# Shaping a minibinder against an archaeal nucleotidyltransferase domain

An arginine projects from one of the target's helices, offering a long aliphatic stem to lean against and a positively charged tip that donates hydrogen bonds. Beside it runs a strip of nonpolar and aromatic side chains bordered by lysines. The target is an archaeal nucleotidyltransferase domain-containing protein, and the binder is a 63-residue helical minibinder. Every structure here is a model, and computation alone decides whether a mutation strengthens, weakens or maintains binding.

Target sequence: MLSDRLIQQLKRDSDVIAVFLFGSQVKGTARPYSDYDYCIITKTDITRKKRKELLSLSSKYVDMTVLSDLPPTIKFRVFKEGKPLFIKDKHYLRWVMIRTVKEYLDCKSMLERVARRVLA

Starting binder: PPLTPEEKARNEHNMAVFRGAWPDIKGEDGELDPKKFIAKLESLPPEENIALIMGFILYEFPN

A model of the two together, with the target as the first chain:
Amino acid sequence: MLSDRLIQQLKRDSDVIAVFLFGSQVKGTARPYSDYDYCIITKTDITRKKRKELLSLSSKYVDMTVLSDLPPTIKFRVFKEGKPLFIKDKHYLRWVMIRTVKEYLDCKSMLERVARRVLA
Amino acid sequence: PPLTPEEKARNEHNMAVFRGAWPDIKGEDGELDPKKFIAKLESLPPEENIALIMGFILYEFPN
């Protein structure tokens, strides 16, 4: 679990919009070696240095991810199954979610076209 | 873990919002029209479009 110190550090970071807990801890799975998955939702166009800094908060029992690195289907799992630790900007989160819907529908349309060619 | 009563009520509300929007977002083929859906989402105030998005997710990924 993230420490209170790290949670406050993330809350103070102007590039961070929200942090969600998701994965095995939210679903109550029996996997003993993956304890906590956290997803950081950031502003658009964070630097590579900032992304690396955020990912470096991972440890033996804590996996840190950035939402923009995830495929749309996994982003939806974060939204559906995740529990927010905090949300600093609900309006920005709204636009992230709309963009994710758009990404998913584009991806779904492409996969359907590929499947049609393979099966035909 | 099982859903709390509050979570269940929220999911039921979100799904009802999605079903209620269906006439506005389906295409002529009876399938969801991506352009209509995005336009609908962009037209709504924050609380309403979040509910619609969550309803869509529950519809598309029911488990």
């Amino acid at each position: 679990m993230l420490s209170d110190r790290l949670i406050q550090q993330l809350k103070r970071d102007s590039d961070v919009i929200a942090v969600f807990l998701f994965g095995s801890q939210v679903k109550g799975t029996a996997r003993p070696y993956s304890d906590y998955d956290y997803c950081i939702i950031t502003k658009t166009d964070i630097t590579r240095k900032k992304r690396k800094e955020l990912l470096s908060l991972s440890s033996k029992y804590v996996d840190m991810t950035v939402l923009s690195d995830l495929p749309p289907t996994i982003k939806f799992r974060v939204f559906k199954e995740g529990k927010p630790l905090f949300i600093k900007d609900k309006h920005y989160l709204r636009w992230v979610m709309i963009r994710t819907v758009k990404e998913y529908l584009d991806c779904k349309s492409m996969l359907e076209r590929v499947a049609r060619r393979v099966l035909a | 873990p099982p859903l709390t009563p509050e979570e269940k009520a929220r999911n039921e509300h979100n799904m009802a919002v999605f079903r209620g929007a269906w006439p506005d977002i389906k295409g002529e083929d009876g399938e969801l029209d991506p352009k209509k859906f995005i336009a609908k989402l962009e037209s709504l105030p924050p609380e309403e479009n979040i509910a619609l998005i969550m309803g869509f997710i529950l519809y598309e990924f029911p488990n």

The arginine is the target's R94. In the starting model, the binder's second and third helices cover the target's M97, I98 and V101, while the end of the third helix and the tail reach F76, K80 and Y104. All mutations are in the binder, and any residue numbered above 63 belongs to the target. Each mutant is made from, and compared with, the current lead, meaning the best design so far.

## The first helix and the C-terminal tail

A9→K replaces an alanine in the first helix that has no steady contact with the target. Predicted affinity increases, and the mutant becomes the current lead. K9 makes no steady contact either, and the backbone of the binder's N63 loses its hydrogen bond to K80, so the contacts do not explain the gain.

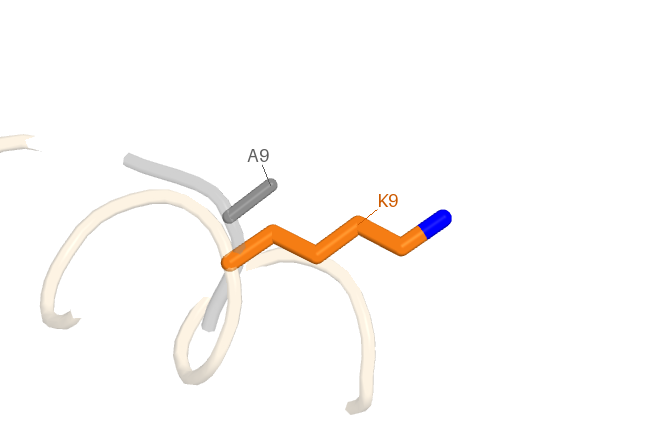
The site of A9→K, with the old side chain in gray and the new one in orange; target residues, blue in these close-ups, are too distant to appear here. The close-ups each come from a single predicted structure, whose polar contacts are dashed; the text counts only contacts that most of the models share.

F61→K alters a tail residue whose ring rests against T73, F76 and Y104 and whose backbone hydrogen-bonds to K80. The predicted loss is large, and F61 stays. The model cannot place this mutant reliably on the target. Lysine probably covers the aromatic patch poorly, and it brings a positive charge toward a surface that already carries R77 and K80.

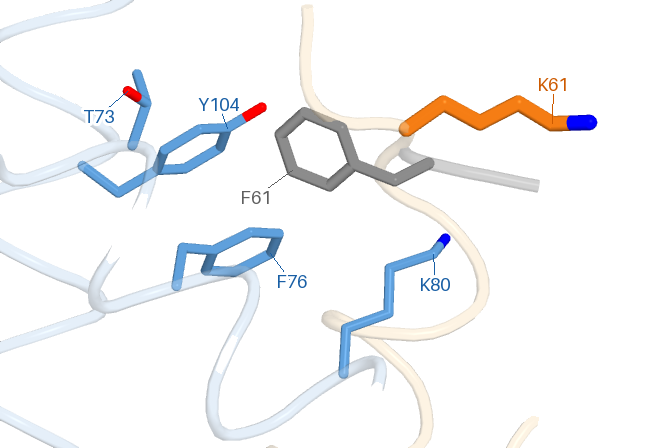
F61→K with the target's T73, F76, K80 and Y104.

Next door, P62→Y exchanges a proline that only grazes K80. This mutant ranks far worse and is dropped, with no dependable binding mode to inspect. So light a contact hardly accounts for the result. Proline restricts backbone rotation, and it may help hold the tail in position.

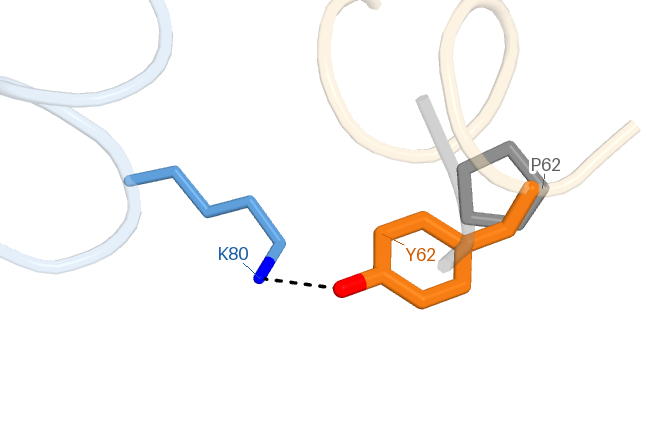
P62→Y beside the target's K80.

## The third helix and the aromatic patch

M54→E and E60→D come together in the third helix. M54 lies against F79 and K80, while E60 leans on Y104, hydrogen-bonds to it and forms a salt bridge with K108. The modelled interaction gets much weaker, so neither mutation is kept. The complex is too uncertain to read. Glutamate may be unwelcome beside the F79 ring, and aspartate, one carbon shorter than E60, may fall short of its partners; either could be responsible.

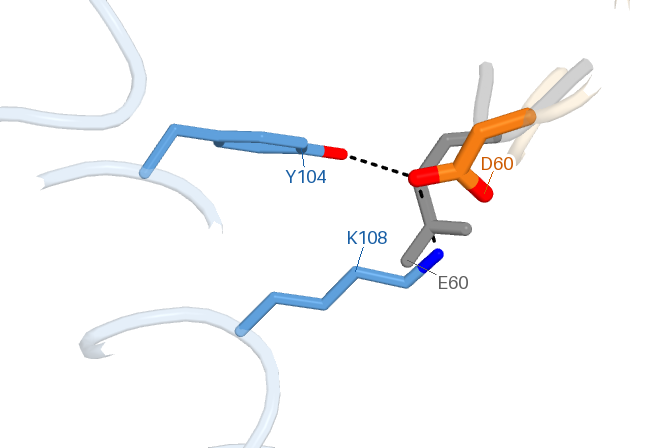
E60→D with the target's Y104 and K108.

Another mutant pairs I57→Q with E60→F. I57 nestles among F76, F79 and K80, about a helical turn from E60 and its links to Y104 and K108. The pair comes out far behind in the prediction and is discarded, again without a trustworthy placement. It puts a polar amide in a largely nonpolar niche and a ring where a salt bridge had been. Both are plausible mismatches, but their effects cannot be separated.

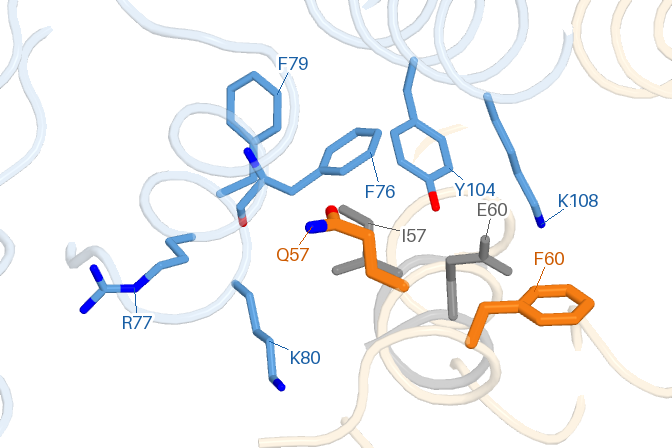
I57→Q and E60→F, with the mutant laid onto the earlier design's pose, near the target's F76, R77, F79, K80, Y104 and K108.

## The second helix and the turn beside R94

F37→W enlarges a ring in the second helix that sits against V101. Predicted affinity decreases sharply, and the current lead stands. No convincing complex emerges. The larger indole may not fit between the binder's own helices and the target surface.

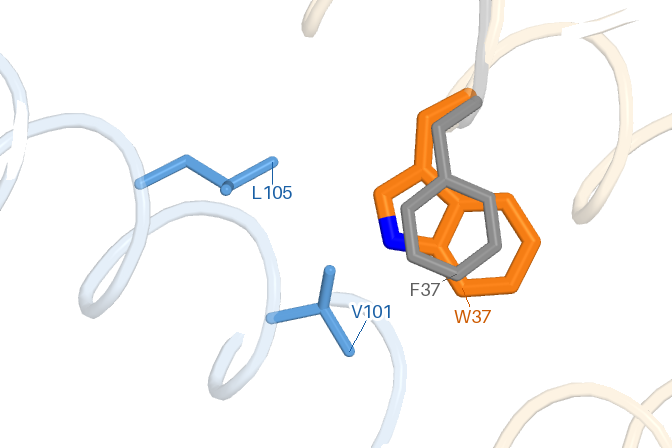
F37→W with the target's V101 and L105.

F37→L revisits that position, together with N49→S early in the third helix, where the asparagine rests against R94. This mutant ranks better and takes over as the current lead. L37 only brushes V101 and L105, while S49 stays against R94 and hydrogen-bonds to it. Elsewhere, the binder's P46 meets H91 and its E47 forms a salt bridge with K90, although its L32 leaves L105. A small hydroxyl side chain may let this end of the helix settle closer, but the leucine could equally contribute.

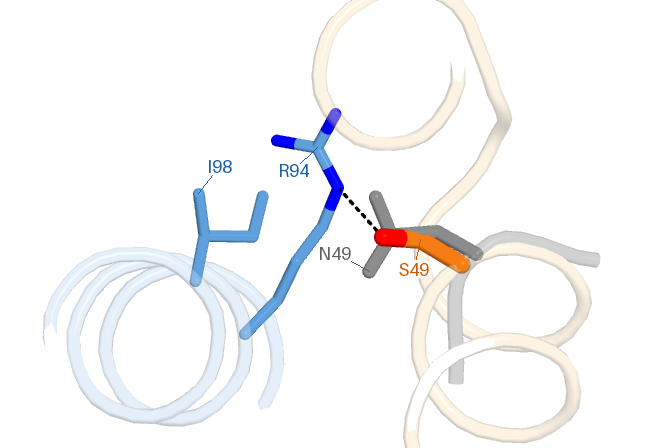
N49→S with the target's R94 and I98.

L44→M changes a loop residue that hydrogen-bonds to R94 through its backbone, and I57→E accompanies it in the niche formed by F76, F79 and K80. The result is a large predicted loss, and both are set aside. M44 preserves the backbone bond, but E57 makes only glancing contact with K80. The interface also shifts: the binder's M54 leaves F79 and K80 for the target's F20, and its I53 loses I98. The likelier culprit is E57, since a carboxylate is costly to bury among aromatic rings, even with a lysine nearby.

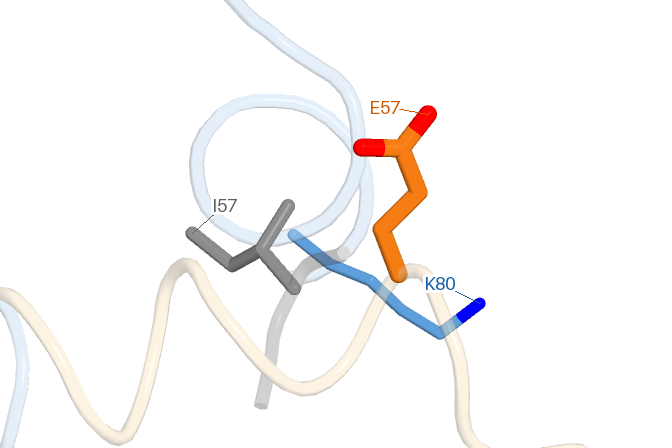
I57→E near the target's K80, with the old binder laid onto the new pose.

S49→A removes the hydroxyl from the serine bonded to R94, while I57→F puts a ring in place of the isoleucine touching F76, F79 and K80. The modelled interaction gets weaker, so the current lead is unchanged. A49 still touches R94 but loses the hydrogen bond. F57 keeps the same partners, though the binder's L41 loses V101 and its L58 loses K80. The missing bond, the added bulk or both could account for the decline.

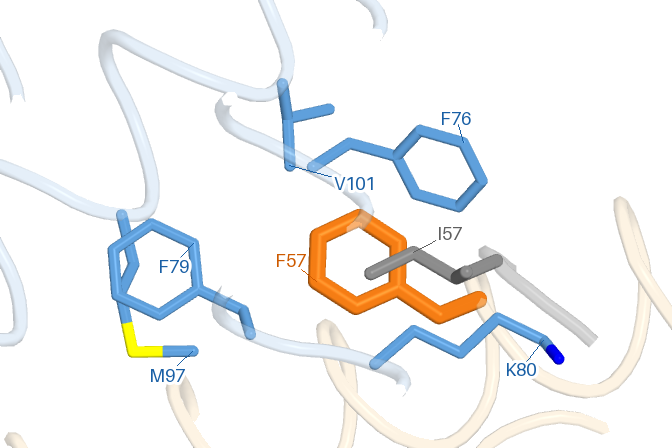
I57→F with the target's F76, F79, K80, M97 and V101.

L41→I and L44→Y alter two residues that direct backbone hydrogen bonds to R94; L41 also lies against I98 and V101. Predicted affinity is essentially unchanged, and the leucines remain. I41 retains only I98, while the binder's I38 picks up L105. Y44 keeps its bond to R94, as M44 did, which makes sense for a contact that uses the main chain.

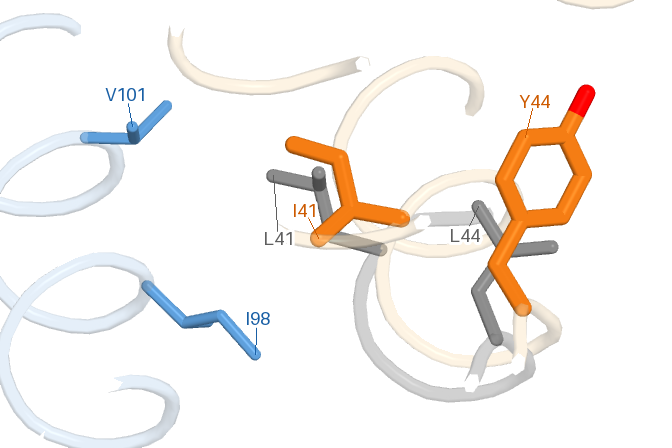
L41→I and L44→Y with the target's I98 and V101.

## The outer surface and the ends of the third helix

R10→E reverses a charge in the first helix, at a position with no steady target contact. The mutant ranks about level with the current lead and is not adopted. E10 also stays clear of the target, which probably explains why its charge matters so little.

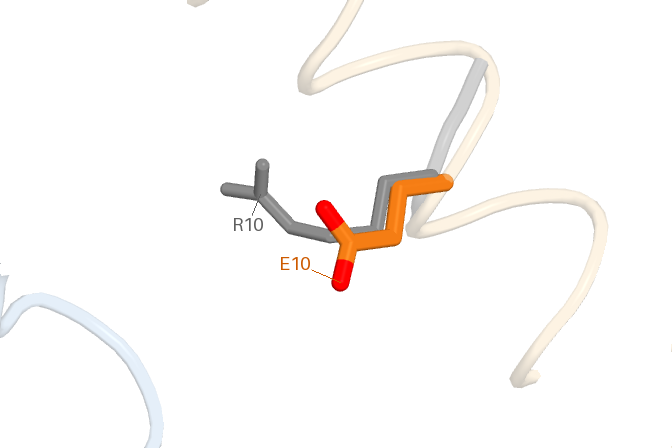
R10→E, with no target residue near enough to be drawn.

The next mutant combines A39→K, P46→D and F61→I. A39, in the second helix, has no steady target contact. P46 begins the third helix against H91 and R94, and F61 covers T73, F76 and Y104 while its backbone bonds to K80. The trio comes out ahead in the prediction and becomes the current lead.

K39 stays off the target. D46 keeps the proline's partners, adding a hydrogen bond to H91 and a salt bridge with R94. I61 touches F76 and R77 and retains the K80 bond, and the backbones of the binder's P62 and N63 now bond to K80 and R77, respectively. Aspartate suits both a helix's N-terminal end and a neighboring arginine, making it an attractive explanation, though no mutant tests it alone.

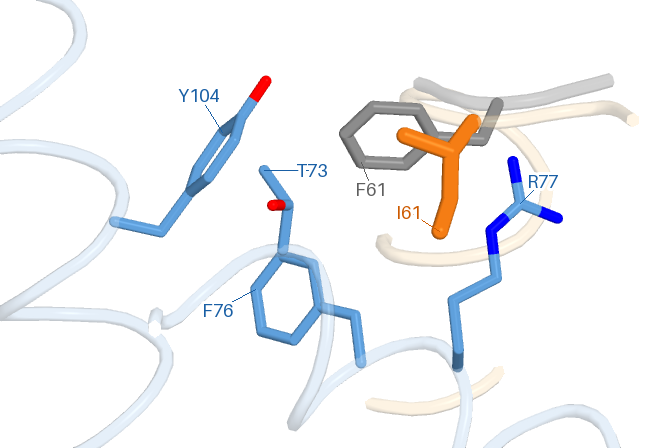
F61→I with the target's T73, F76, R77 and Y104.

K9→E and E31→K swap charges in the first helix and the following loop, where neither residue steadily touches the target. The prediction shows no real difference, and the current lead is retained. Both new side chains also lack steady contacts. The earlier gain at position 9 therefore seems unlikely to depend on a positive charge there.

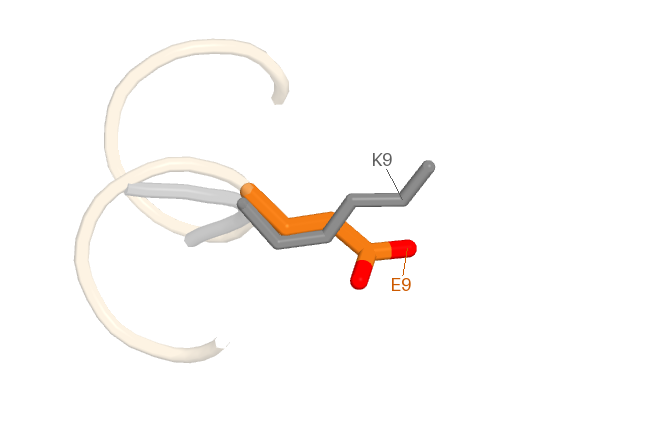
K9→E, with no target residue within drawing range.

L37→H, L44→F and E47→K are made together. L37 skims V101 and L105, L44 bonds to R94 through its backbone, and E47 lies against K90 in a salt bridge. Predicted affinity drops steeply and the mutant is rejected, its position on the target left unresolved. K47 would turn attraction to K90 into repulsion, and H37 adds polarity beside nonpolar residues. F44 is less suspect, given that tyrosine was tolerated there, but the blame cannot be assigned firmly.

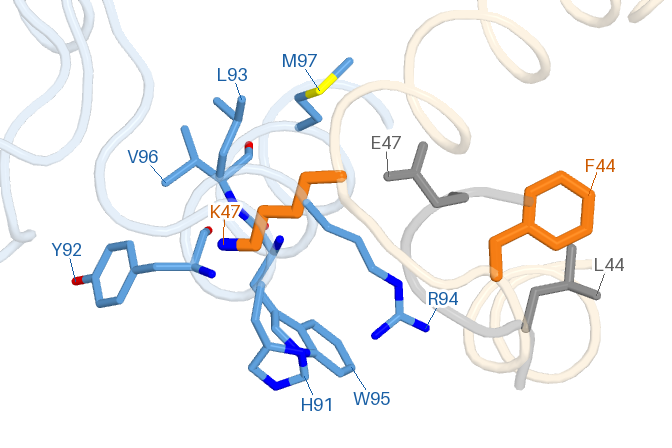
E47→K and L44→F, with the mutant laid onto the earlier design's pose, near the target's H91, Y92, L93, R94, W95, V96 and M97.

## Along the R94 helix and back to the tail

I38→T trims a residue of the second helix that touches V101 and K102. The modelled interaction holds steady, and I38 stays. T38 keeps K102 but gives up V101, suggesting that this position can spare some nonpolar contact.

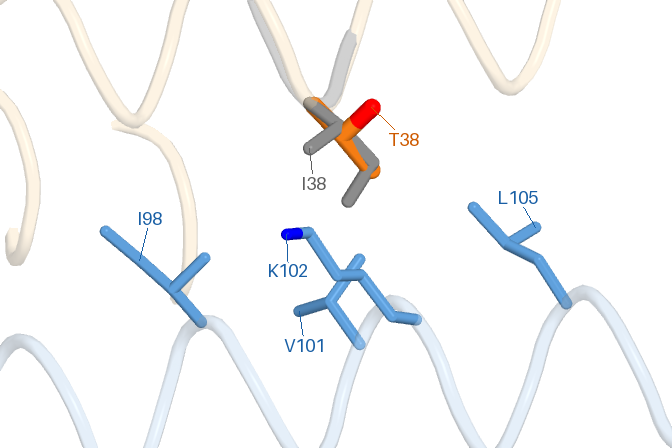
I38→T with the target's I98, V101, K102 and L105.

P1→E, P34→R and S49→I span three regions. P1 barely reaches the target's Q25, P34 rests on L105 from the second helix, and S49 hydrogen-bonds to R94. This combination ranks far worse and goes no further. E1 has no steady contact, while R34 keeps L105 and gains a salt bridge with D106. I49 touches R94 and I98 without a hydrogen bond, and the backbone bonds from the binder's L41 and E42 to R94 disappear too. The branched side chain may crowd the arginine out of position, a cost that the new salt bridge would not repay.

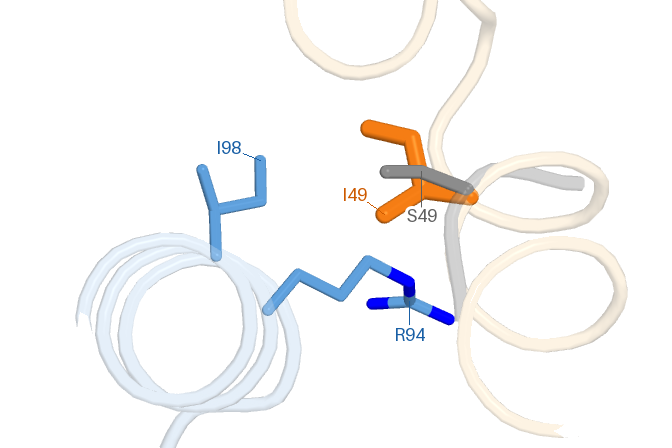
S49→I with the target's R94 and I98.

I38→E and I50→W replace the isoleucine touching V101 and K102 and a third-helix isoleucine lying against K90, R94 and M97. Predicted affinity decreases, so both isoleucines are retained. E38 still touches K102 but sits near the like-charged D106. W50 contacts L93 and M97 instead of K90 and R94, and the binder loses both the E47 salt bridge to K90 and the E42 backbone bond to R94. Charge repulsion and excess bulk may each play a part.

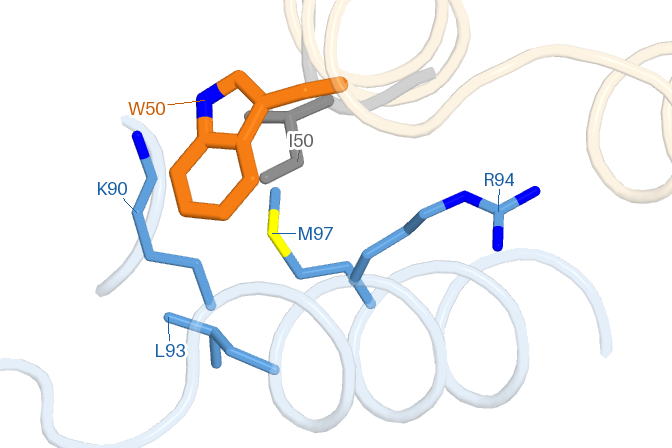
I50→W with the target's K90, L93, R94 and M97.

H13→F and R19→K change first-helix residues without steady target contacts, while I61→F restores the ring where isoleucine touches F76 and R77. The mutant comes out about even in the prediction and is not carried forward. F13 and K19 remain off the target. F61 returns to T73, F76 and Y104 and keeps its K80 bond, but the backbone bonds from the binder's P62 and N63 are lost, as is the salt bridge between its E7 and K83. Either nonpolar residue appears workable at position 61, so F61→I alone probably does not explain the earlier gain.

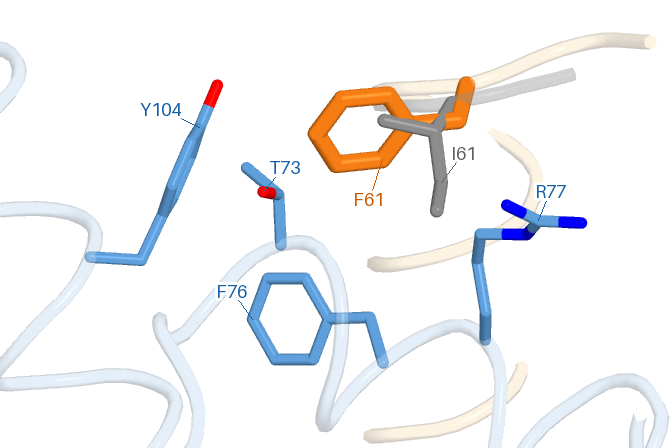
I61→F with the target's T73, F76, R77 and Y104.

## The interface as a whole

The best design carries A9→K, F37→L, A39→K, P46→D, N49→S and F61→I. It ranks far better than the starting binder in the prediction, and its interface is modelled with confidence.

Final binder: PPLTPEEKKRNEHNMAVFRGAWPDIKGEDGELDPKKLIKKLESLPDEESIALIMGFILYEIPN

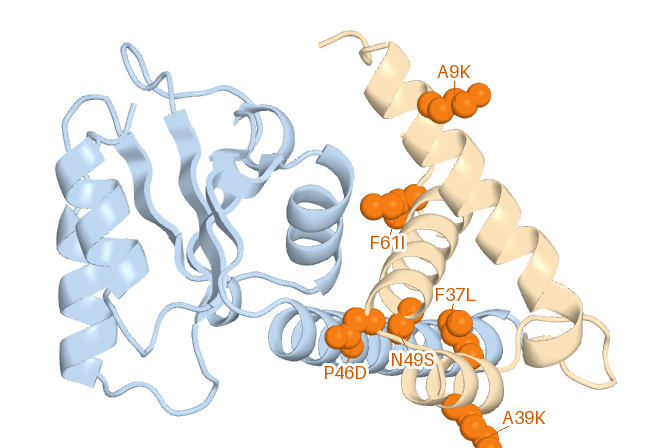
The whole final complex, with the target in pale blue, the binder in pale orange and the side chains that differ from the start as orange spheres.

The predictions favor a binder that surrounds the target's R94 with polar partners: backbone bonds from positions 41, 42 and 44, a small hydrogen-bonding residue such as S49, and an acid at 46. Acidic side chains also suit the bordering lysines, with E47 facing K90 and E60 reaching K108 and Y104.

Between those polar contacts, the models prefer moderately sized nonpolar residues. The binder's L41, I50 and I53 cover the strip of M97, I98 and V101, while M54, F56, I57 and an isoleucine or phenylalanine at 61 cover the patch of F76, F79 and Y104. Proline is worth keeping at 62, whereas positions 38 and 44 and the tested sites on the first helix allow more freedom.

The clearest things to avoid are tryptophan at 37, lysine at 61 and tyrosine at 62. Evidence from combined mutations also argues, less directly, against polar residues at 57, extra bulk at 49 or 50, an acid at 38 near the target's D106, and giving up the glutamates at 47 and 60.